User: The target is a cytochrome c domain-containing protein from Myxococcota.

Target sequence: MRPSILALSVLLAGACYDPVHADEVAALGPETPGIPEGPTHRAGQRCTTCHGGRGPSDTEYSLAGTVSRTRGKPEPLVDGTVSFTDAAGKTISATTNSVGNFWITKDSFDPVFPVRVTLQGEGIFRRMTTSIGRDGGCATCHRAEGSDPQHTGPIFLRLE

Starting minibinder: FNYYGVFERQYRFVKKNLGKKALEERKKLVSQFAERLTKAQNDEEFDEVMKEVMKEYEKLLLSN

In silico complex, binder last:
Amino acid sequence: MRPSILALSVLLAGACYDPVHADEVAALGPETPGIPEGPTHRAGQRCTTCHGGRGPSDTEYSLAGTVSRTRGKPEPLVDGTVSFTDAAGKTISATTNSVGNFWITKDSFDPVFPVRVTLQGEGIFRRMTTSIGRDGGCATCHRAEGSDPQHTGPIFLRLE
Amino acid sequence: FNYYGVFERQYRFVKKNLGKKALEERKKLVSQFAERLTKAQNDEEFDEVMKEVMKEYEKLLLSN
């Protein structure tokens, strides 16, 4: 009788697989045709779903997001500076790329929360009026209107 | 004190009324204060740096 083998197989399969997280990765959908995996992929998505240490990517980010140039408009902010100051007083910055993506690897900065955030570019400086409590995936909160849970909308530099 | 949009309002005013040279002077002003603003630990520290920013902005306006 093989019930121990079957029971062990079920336990091993369950221990190696997180169906809730796998569903989150699948819900992001495929790569955009013509944009390979790399620095410009998946703009606006929650980068830490794949790069948060529980996802399929080997590279773990502590902080990541996407920045629009202007509120309510799709144009990316290019060459903006996003800066983070943690509760220990350490500061690090990242530069937004051609699609507005930025990231900071956990190896380069493992912040002590809460984290304060500033954004600058084009002669404009903005500060996030609240701090990041524990989730460095900025798109968790900063997603397009109509996303669930309640969201504050995309990160932007300019009001108009 | 609420500084929402202050830097963008300064940018728009200078661009509209003073021209490219003044915009570059203002970019330099923002760069001078960016690190201090970023490292401010609380609203009180942030507000003190912003007071200096506003004084320097007024000087920029008067010289252009």

All structures and outcomes here are predictions, with no measurements behind them.

What happens with tyrosine in place of the binder's Glu8?

Model: Computed binding goes down sharply. Glu8, in helix 1, rests against target Ile124, Arg158 and Leu159 and hydrogen-bonds to the backbone of Leu159 and Glu160. The mutant has no reliable pose, perhaps because a bulky ring cannot reproduce those bonds.

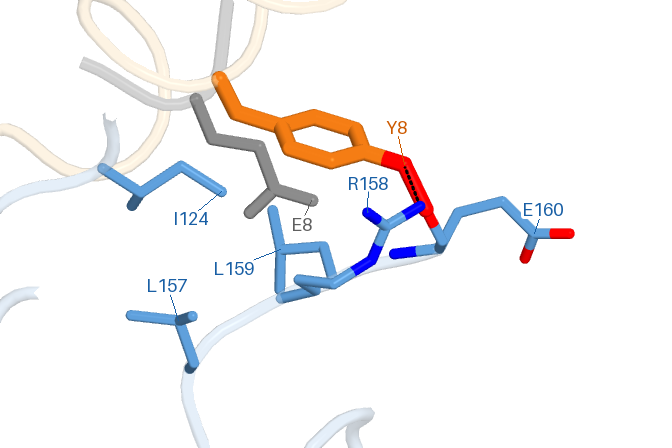
Tyrosine (orange) in place of Glu8 (gray), with target Ile124 and Leu157 to Glu160 (blue). Only one of the repeated predictions is pictured each time, with dashes for its possible hydrogen bonds; the text goes by what most predictions agree on, which may be fewer bonds.

User: And asparagine in place of Phe7, with tyrosine in place of Phe46?

Model: The pair is predicted to impair binding severely. Both phenylalanines touch target Phe125, with Phe7 also meeting target Ile124 and Phe46 target Arg127. Added polarity may disturb this cluster, but the mutant's placement is uncertain.

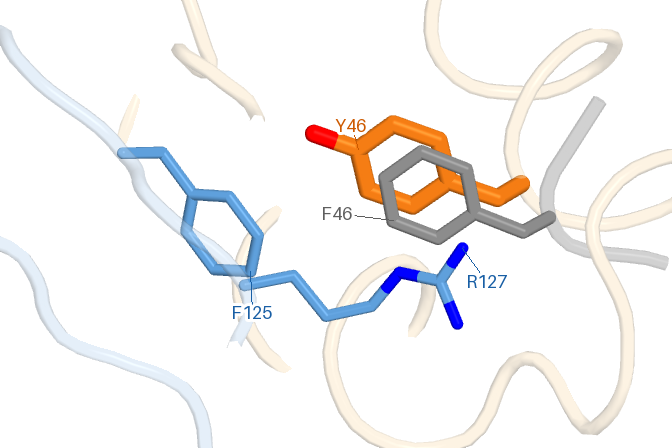
Tyrosine in place of Phe46, with target Phe125 and Arg127.

User: What about arginine in place of Phe7?

Model: Computed binding drops steeply, and no dependable pose emerges. A charged side chain probably suits the greasy surface of target Ile124 and Phe125 poorly.

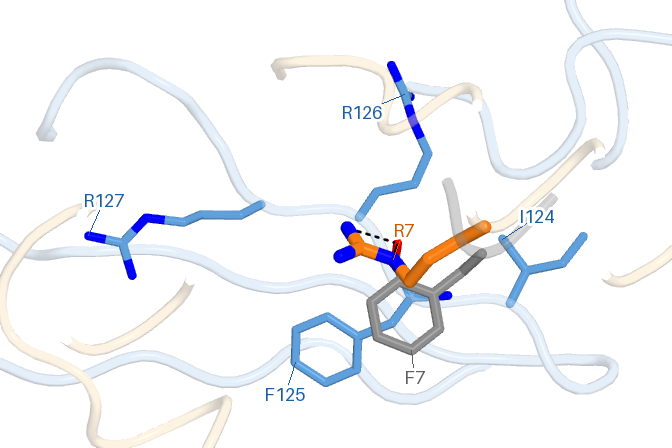
Arginine in place of Phe7, with target Ile124 to Arg127.

User: And methionine in place of Phe7?

Model: This too is predicted to impair binding greatly, leaving the pose unresolved. Methionine is hydrophobic, so target Ile124 and Phe125 seem to need the ring's shape as well.

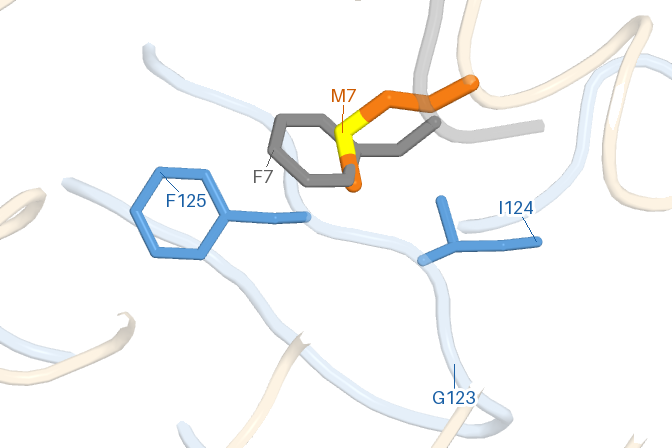
Methionine in place of Phe7, with target Gly123 to Phe125.

User: How about methionine in place of Leu37 and aspartate in place of Phe46?

Model: Computed binding goes far down, with no trustworthy pose. Both original residues lie against target Phe125. Burying a charge there may be costly, though neither mutation can be blamed alone.

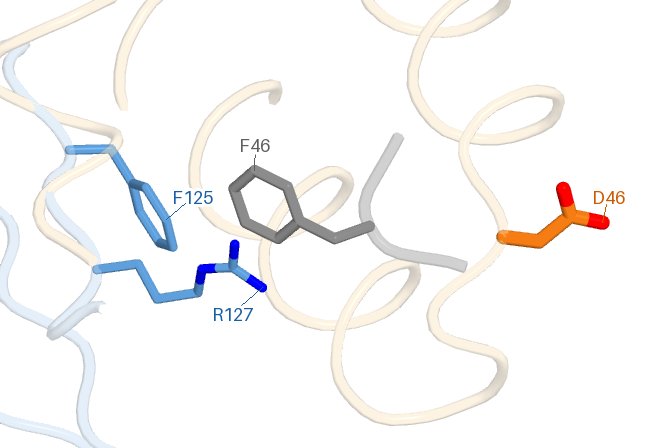
Aspartate in place of Phe46, overlaid on the baseline pose, with target Phe125 and Arg127.

User: And glutamate in place of Ala34, with leucine in place of Thr38?

Model: They are predicted to impair binding heavily. In helix 2, Ala34 touches target Phe125, while Thr38 hydrogen-bonds to target Thr118 and, through its backbone, Thr85. The mutant cannot be placed reliably; crowding or the missing hydroxyl could be responsible.

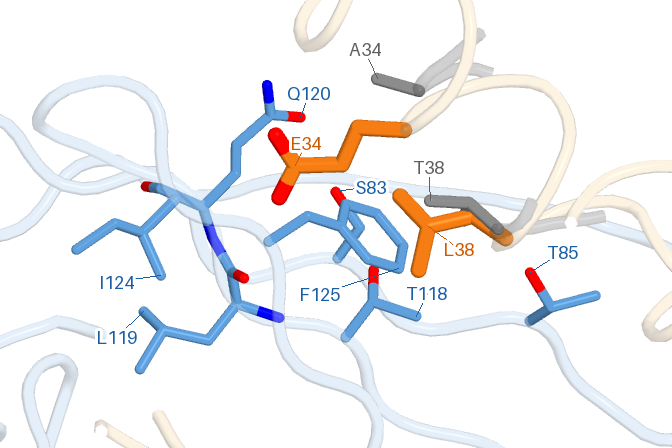
Glutamate in place of Ala34 and leucine in place of Thr38, overlaid on the baseline pose, with target Thr85, Thr118 and Phe125.

User: What about aspartate in place of Glu8 and methionine in place of Thr38?

Model: Computed binding falls sharply, and the pose is uncertain. The acid facing target Leu159 becomes shorter and the hydroxyl facing target Thr118 disappears, but this mutant cannot separate those effects.

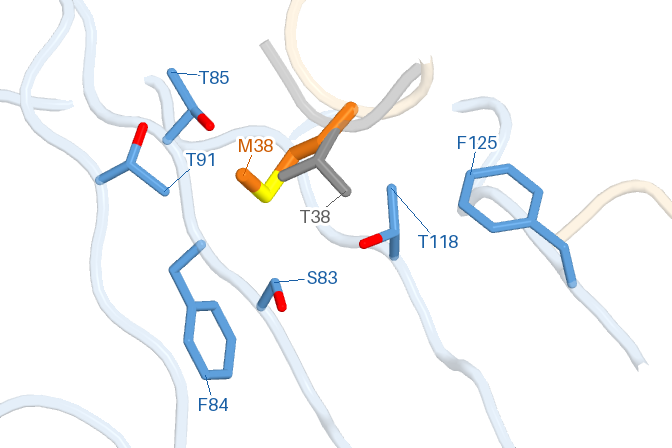
Methionine in place of Thr38, with target Thr85, Thr118 and Phe125.

User: And lysine in place of Arg36, with serine in place of Asn42?

Model: Computed binding goes up, and this mutant becomes the baseline. Position 36 has no lasting target contact before or after, and loop position 42 only grazes target Arg116 either way. The contacts do not explain the gain.

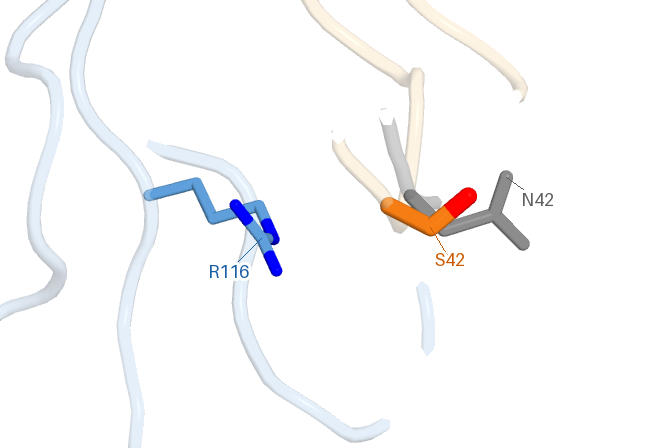
Serine in place of Asn42, with target Arg116.

User: How about glutamine in place of Glu8 and asparagine in place of Gln41?

Model: They are predicted to impair binding greatly. Gln8 keeps only its contact with target Leu159, losing the backbone hydrogen bonds. Asn41 still bonds to target Arg116 but lacks Gln41's bond to the backbone of target Asp86. A bond gained between binder Ala40's backbone and Arg116 apparently does not compensate.

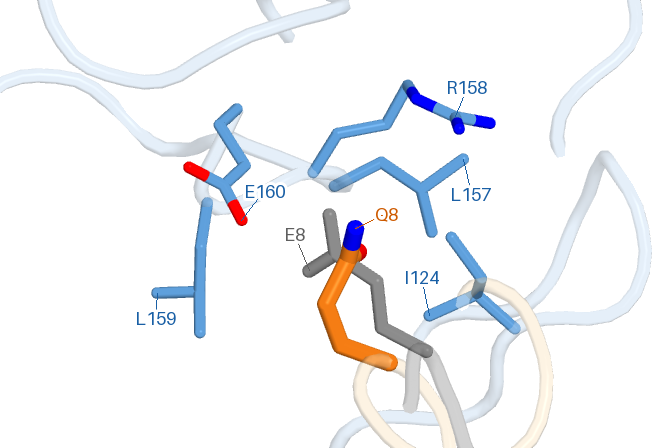
Glutamine in place of Glu8, with target Ile124 and Leu157 to Glu160.

User: And asparagine in place of Glu8?

Model: Computed binding goes down steeply. Asn8 retains the packing and the bond to target Leu159 but loses that to Glu160. Binder Tyr11 now touches target Ile124, and binder Lys15 sits near the similarly positive target Arg158. Removing a negative charge there may be the cost.

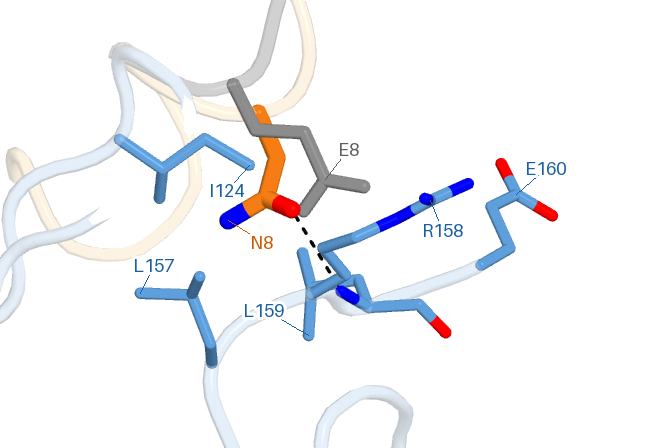
Asparagine in place of Glu8, with target Ile124 and Leu157 to Glu160.

User: What about aspartate in place of Glu8 and valine in place of Phe46?

Model: The combination is predicted to impair binding severely. Asp8 loses target Arg158 and Glu160, while Val46 touches target Arg127 but no longer Phe125. Binder Tyr11 takes over from Phe7 on target Ile124, and binder Asp43 loses its salt bridge to Arg127. The interface seems to loosen in several places.

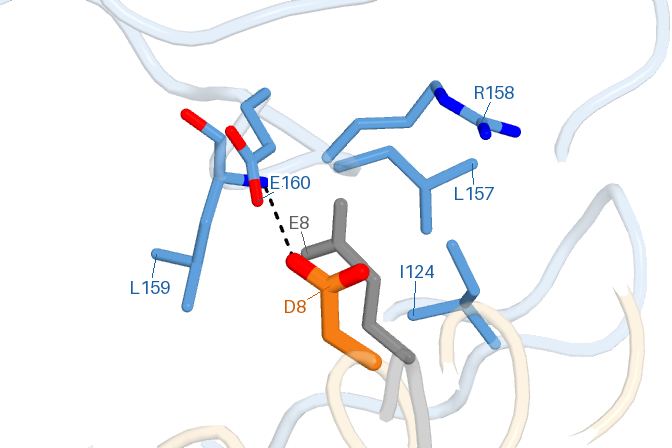
Aspartate in place of Glu8, with target Ile124 and Leu157 to Glu160.

User: And arginine in place of Glu8, with phenylalanine in place of Lys39?

Model: Computed binding plunges, with no credible pose. Lys39 only brushes target Thr85 and Thr91 in the baseline. Reversing the charge beside target Arg158 is a plausible cause, though it is not isolated.

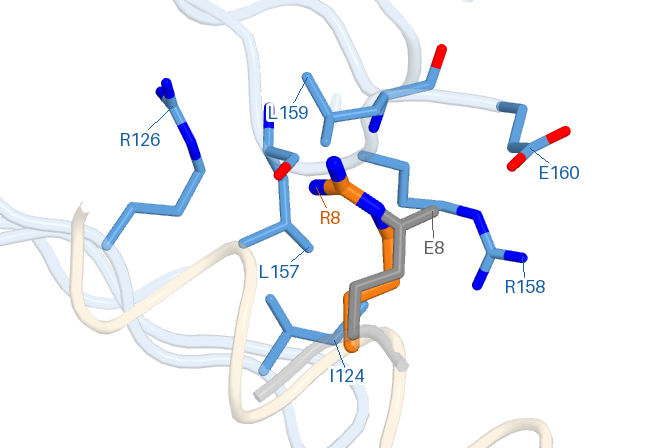
Arginine in place of Glu8, overlaid on the baseline pose, with target Ile124, Arg126 and Arg158.

User: What does glutamate in place of Phe46 do?

Model: It is predicted to impair binding greatly. Glu46 forms a salt bridge with target Arg127 but leaves Phe125. Binder Asp43 loses its own bridge and Gln41 its bond to target Arg116, while binder Phe1 gains contact with target Arg126 to Met128. An ion pair seems a poor substitute for aromatic packing.

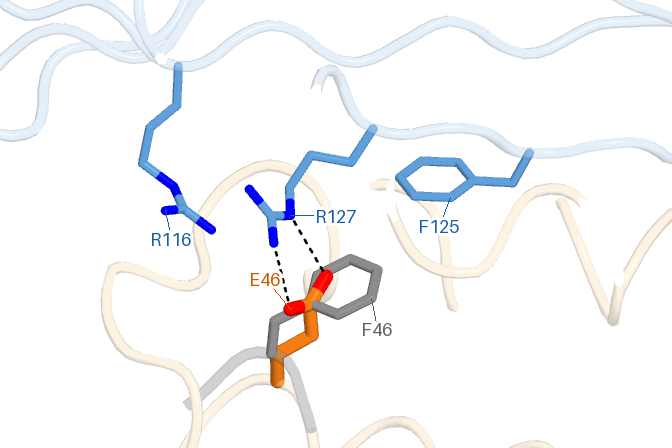
Glutamate in place of Phe46, with target Arg116, Phe125 and Arg127.

User: And aspartate in place of Tyr4?

Model: This is predicted to improve binding and joins the baseline. The loop residue trades contact with target Leu159 for a salt bridge to target Arg126. That pairing probably outweighs the lost packing, including that of binder Arg12 against target Glu160.

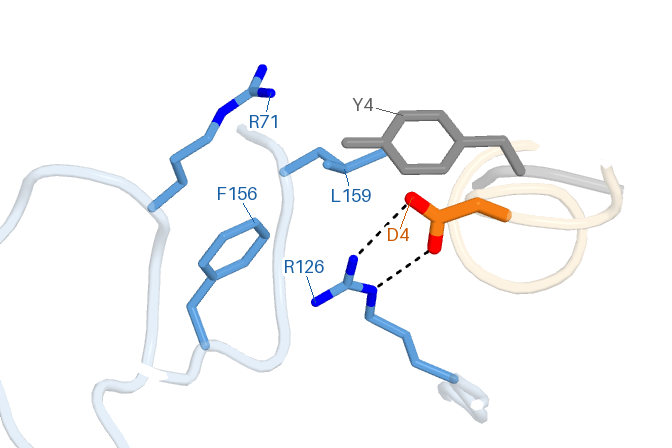
Aspartate in place of Tyr4, with target Arg126 and Leu159.

User: What about aspartate in place of Glu8 on its own?

Model: Computed binding is about unchanged, and the baseline keeps Glu8. Asp8 holds target Ile124 and Leu159, including the Leu159 backbone bond, but loses Arg158 and Glu160; binder Tyr11 gains contact with Ile124. Asparagine's similar contacts and much worse outcome, albeit on an earlier baseline, suggest that charge matters more than length.

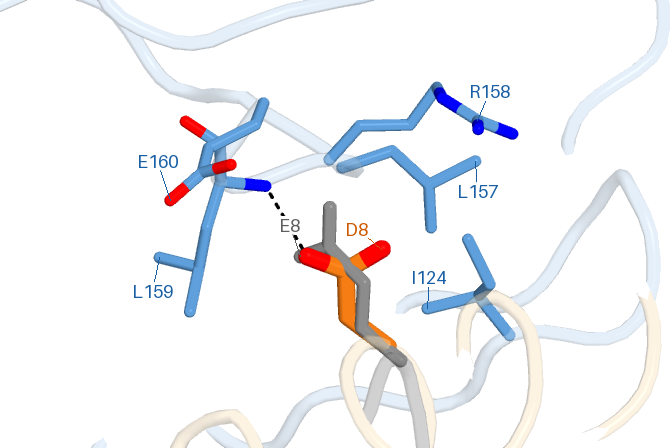
Aspartate in place of Glu8, with target Ile124 and Leu157 to Glu160.

User: And tryptophan in place of Asp4, with methionine in place of Glu8?

Model: Computed binding goes far down, with no settled pose. The acids beside target Arg126 and Arg158 both disappear, probably leaving that positive patch poorly matched.

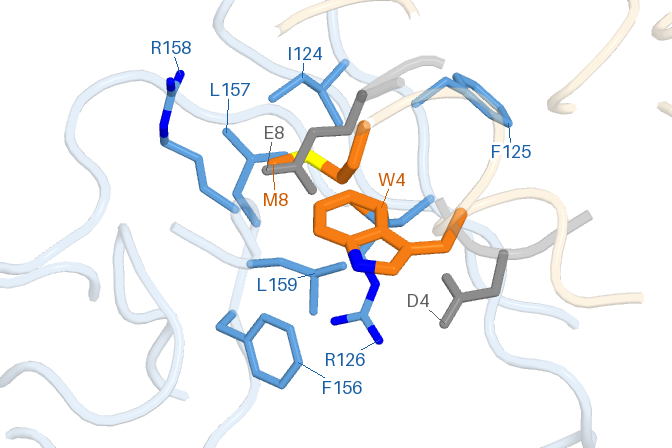
Tryptophan in place of Asp4 and methionine in place of Glu8, with target Arg126, Arg158 and Leu159.

User: How about leucine in place of Arg12 and tyrosine in place of Arg26?

Model: Computed binding rises, and both mutations enter the baseline. Leu12 gives up Arg12's salt bridge to target Glu160 and has no stable target contact. Tyr26 only skims target Gly123, whose backbone hydrogen-bonds with Arg26. Binder Tyr11, however, settles against target Gly123 and Ile124. That packing may explain the gain, though neither mutation earns individual credit.

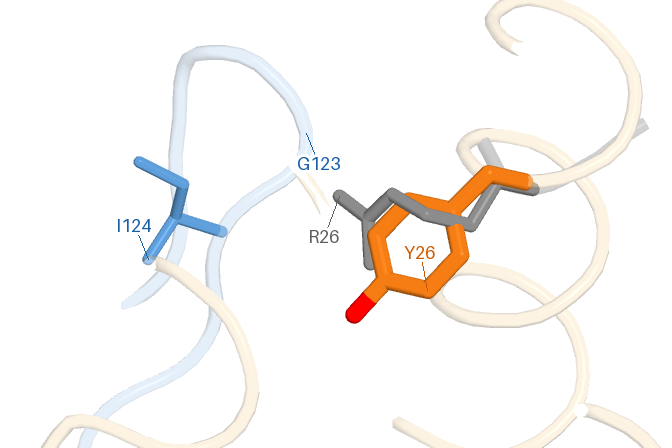
Tyrosine in place of Arg26, with target Gly123 and Ile124.

User: And phenylalanine in place of Glu8, with threonine in place of Tyr26?

Model: They are predicted to impair binding severely, leaving no reliable pose. Tyr26 has little contact to lose, whereas phenylalanine cannot supply Glu8's charge or its bonds to the target backbone. That fits the earlier mutants, though Thr26 may contribute.

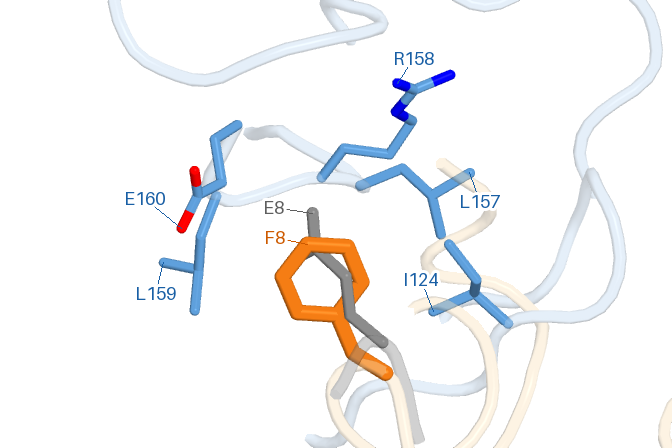
Phenylalanine in place of Glu8, overlaid on the baseline pose, with target Ile124 and Leu157 to Glu160.

User: Which design is best overall?

Model: The one carrying Asp4, Leu12, Tyr26, Lys36 and Ser42. Its predicted binding is far better than the starting design's, and its interface is modelled with confidence.

Final sequence: FNYDGVFERQYLFVKKNLGKKALEEYKKLVSQFAEKLTKAQSDEEFDEVMKEVMKEYEKLLLSN

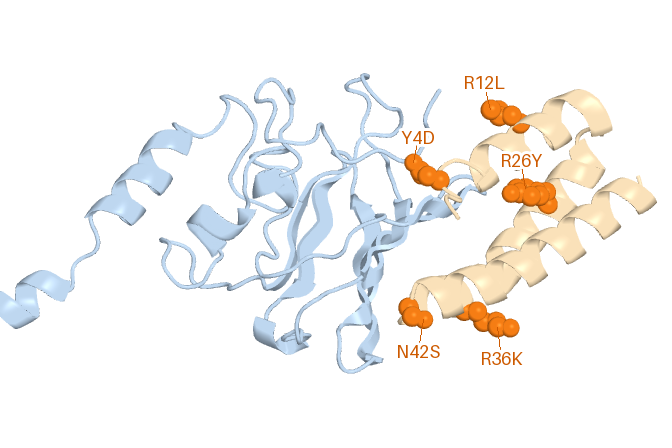
The final complex, with the target pale blue, the binder pale orange and side chains that differ from the start as orange spheres.

User: What does this target want from a binder?

Model: The predictions favor a hydrophobic cluster around target Ile124 and Phe125, built from binder Phe7, Ala34, Leu37 and Phe46, with Tyr11 alongside. They also favor acids facing the target's arginines: binder Asp4 at Arg126, Asp43 at Arg116 and Arg127, and Glu8 near Arg158, bonding to the adjacent target backbone. Aspartate serves about equally at position 8. Binder Thr38 and Gln41 add hydrogen bonds to the target's strands.

The evidence is firmest at binder positions 4, 7, 8 and 46, where single mutations isolate the effect. The predictions argue against replacing Phe7 or Phe46, even to gain a salt bridge, and against neutral or positive side chains at position 8. More tentatively, they favor keeping positions 34 and 38 small.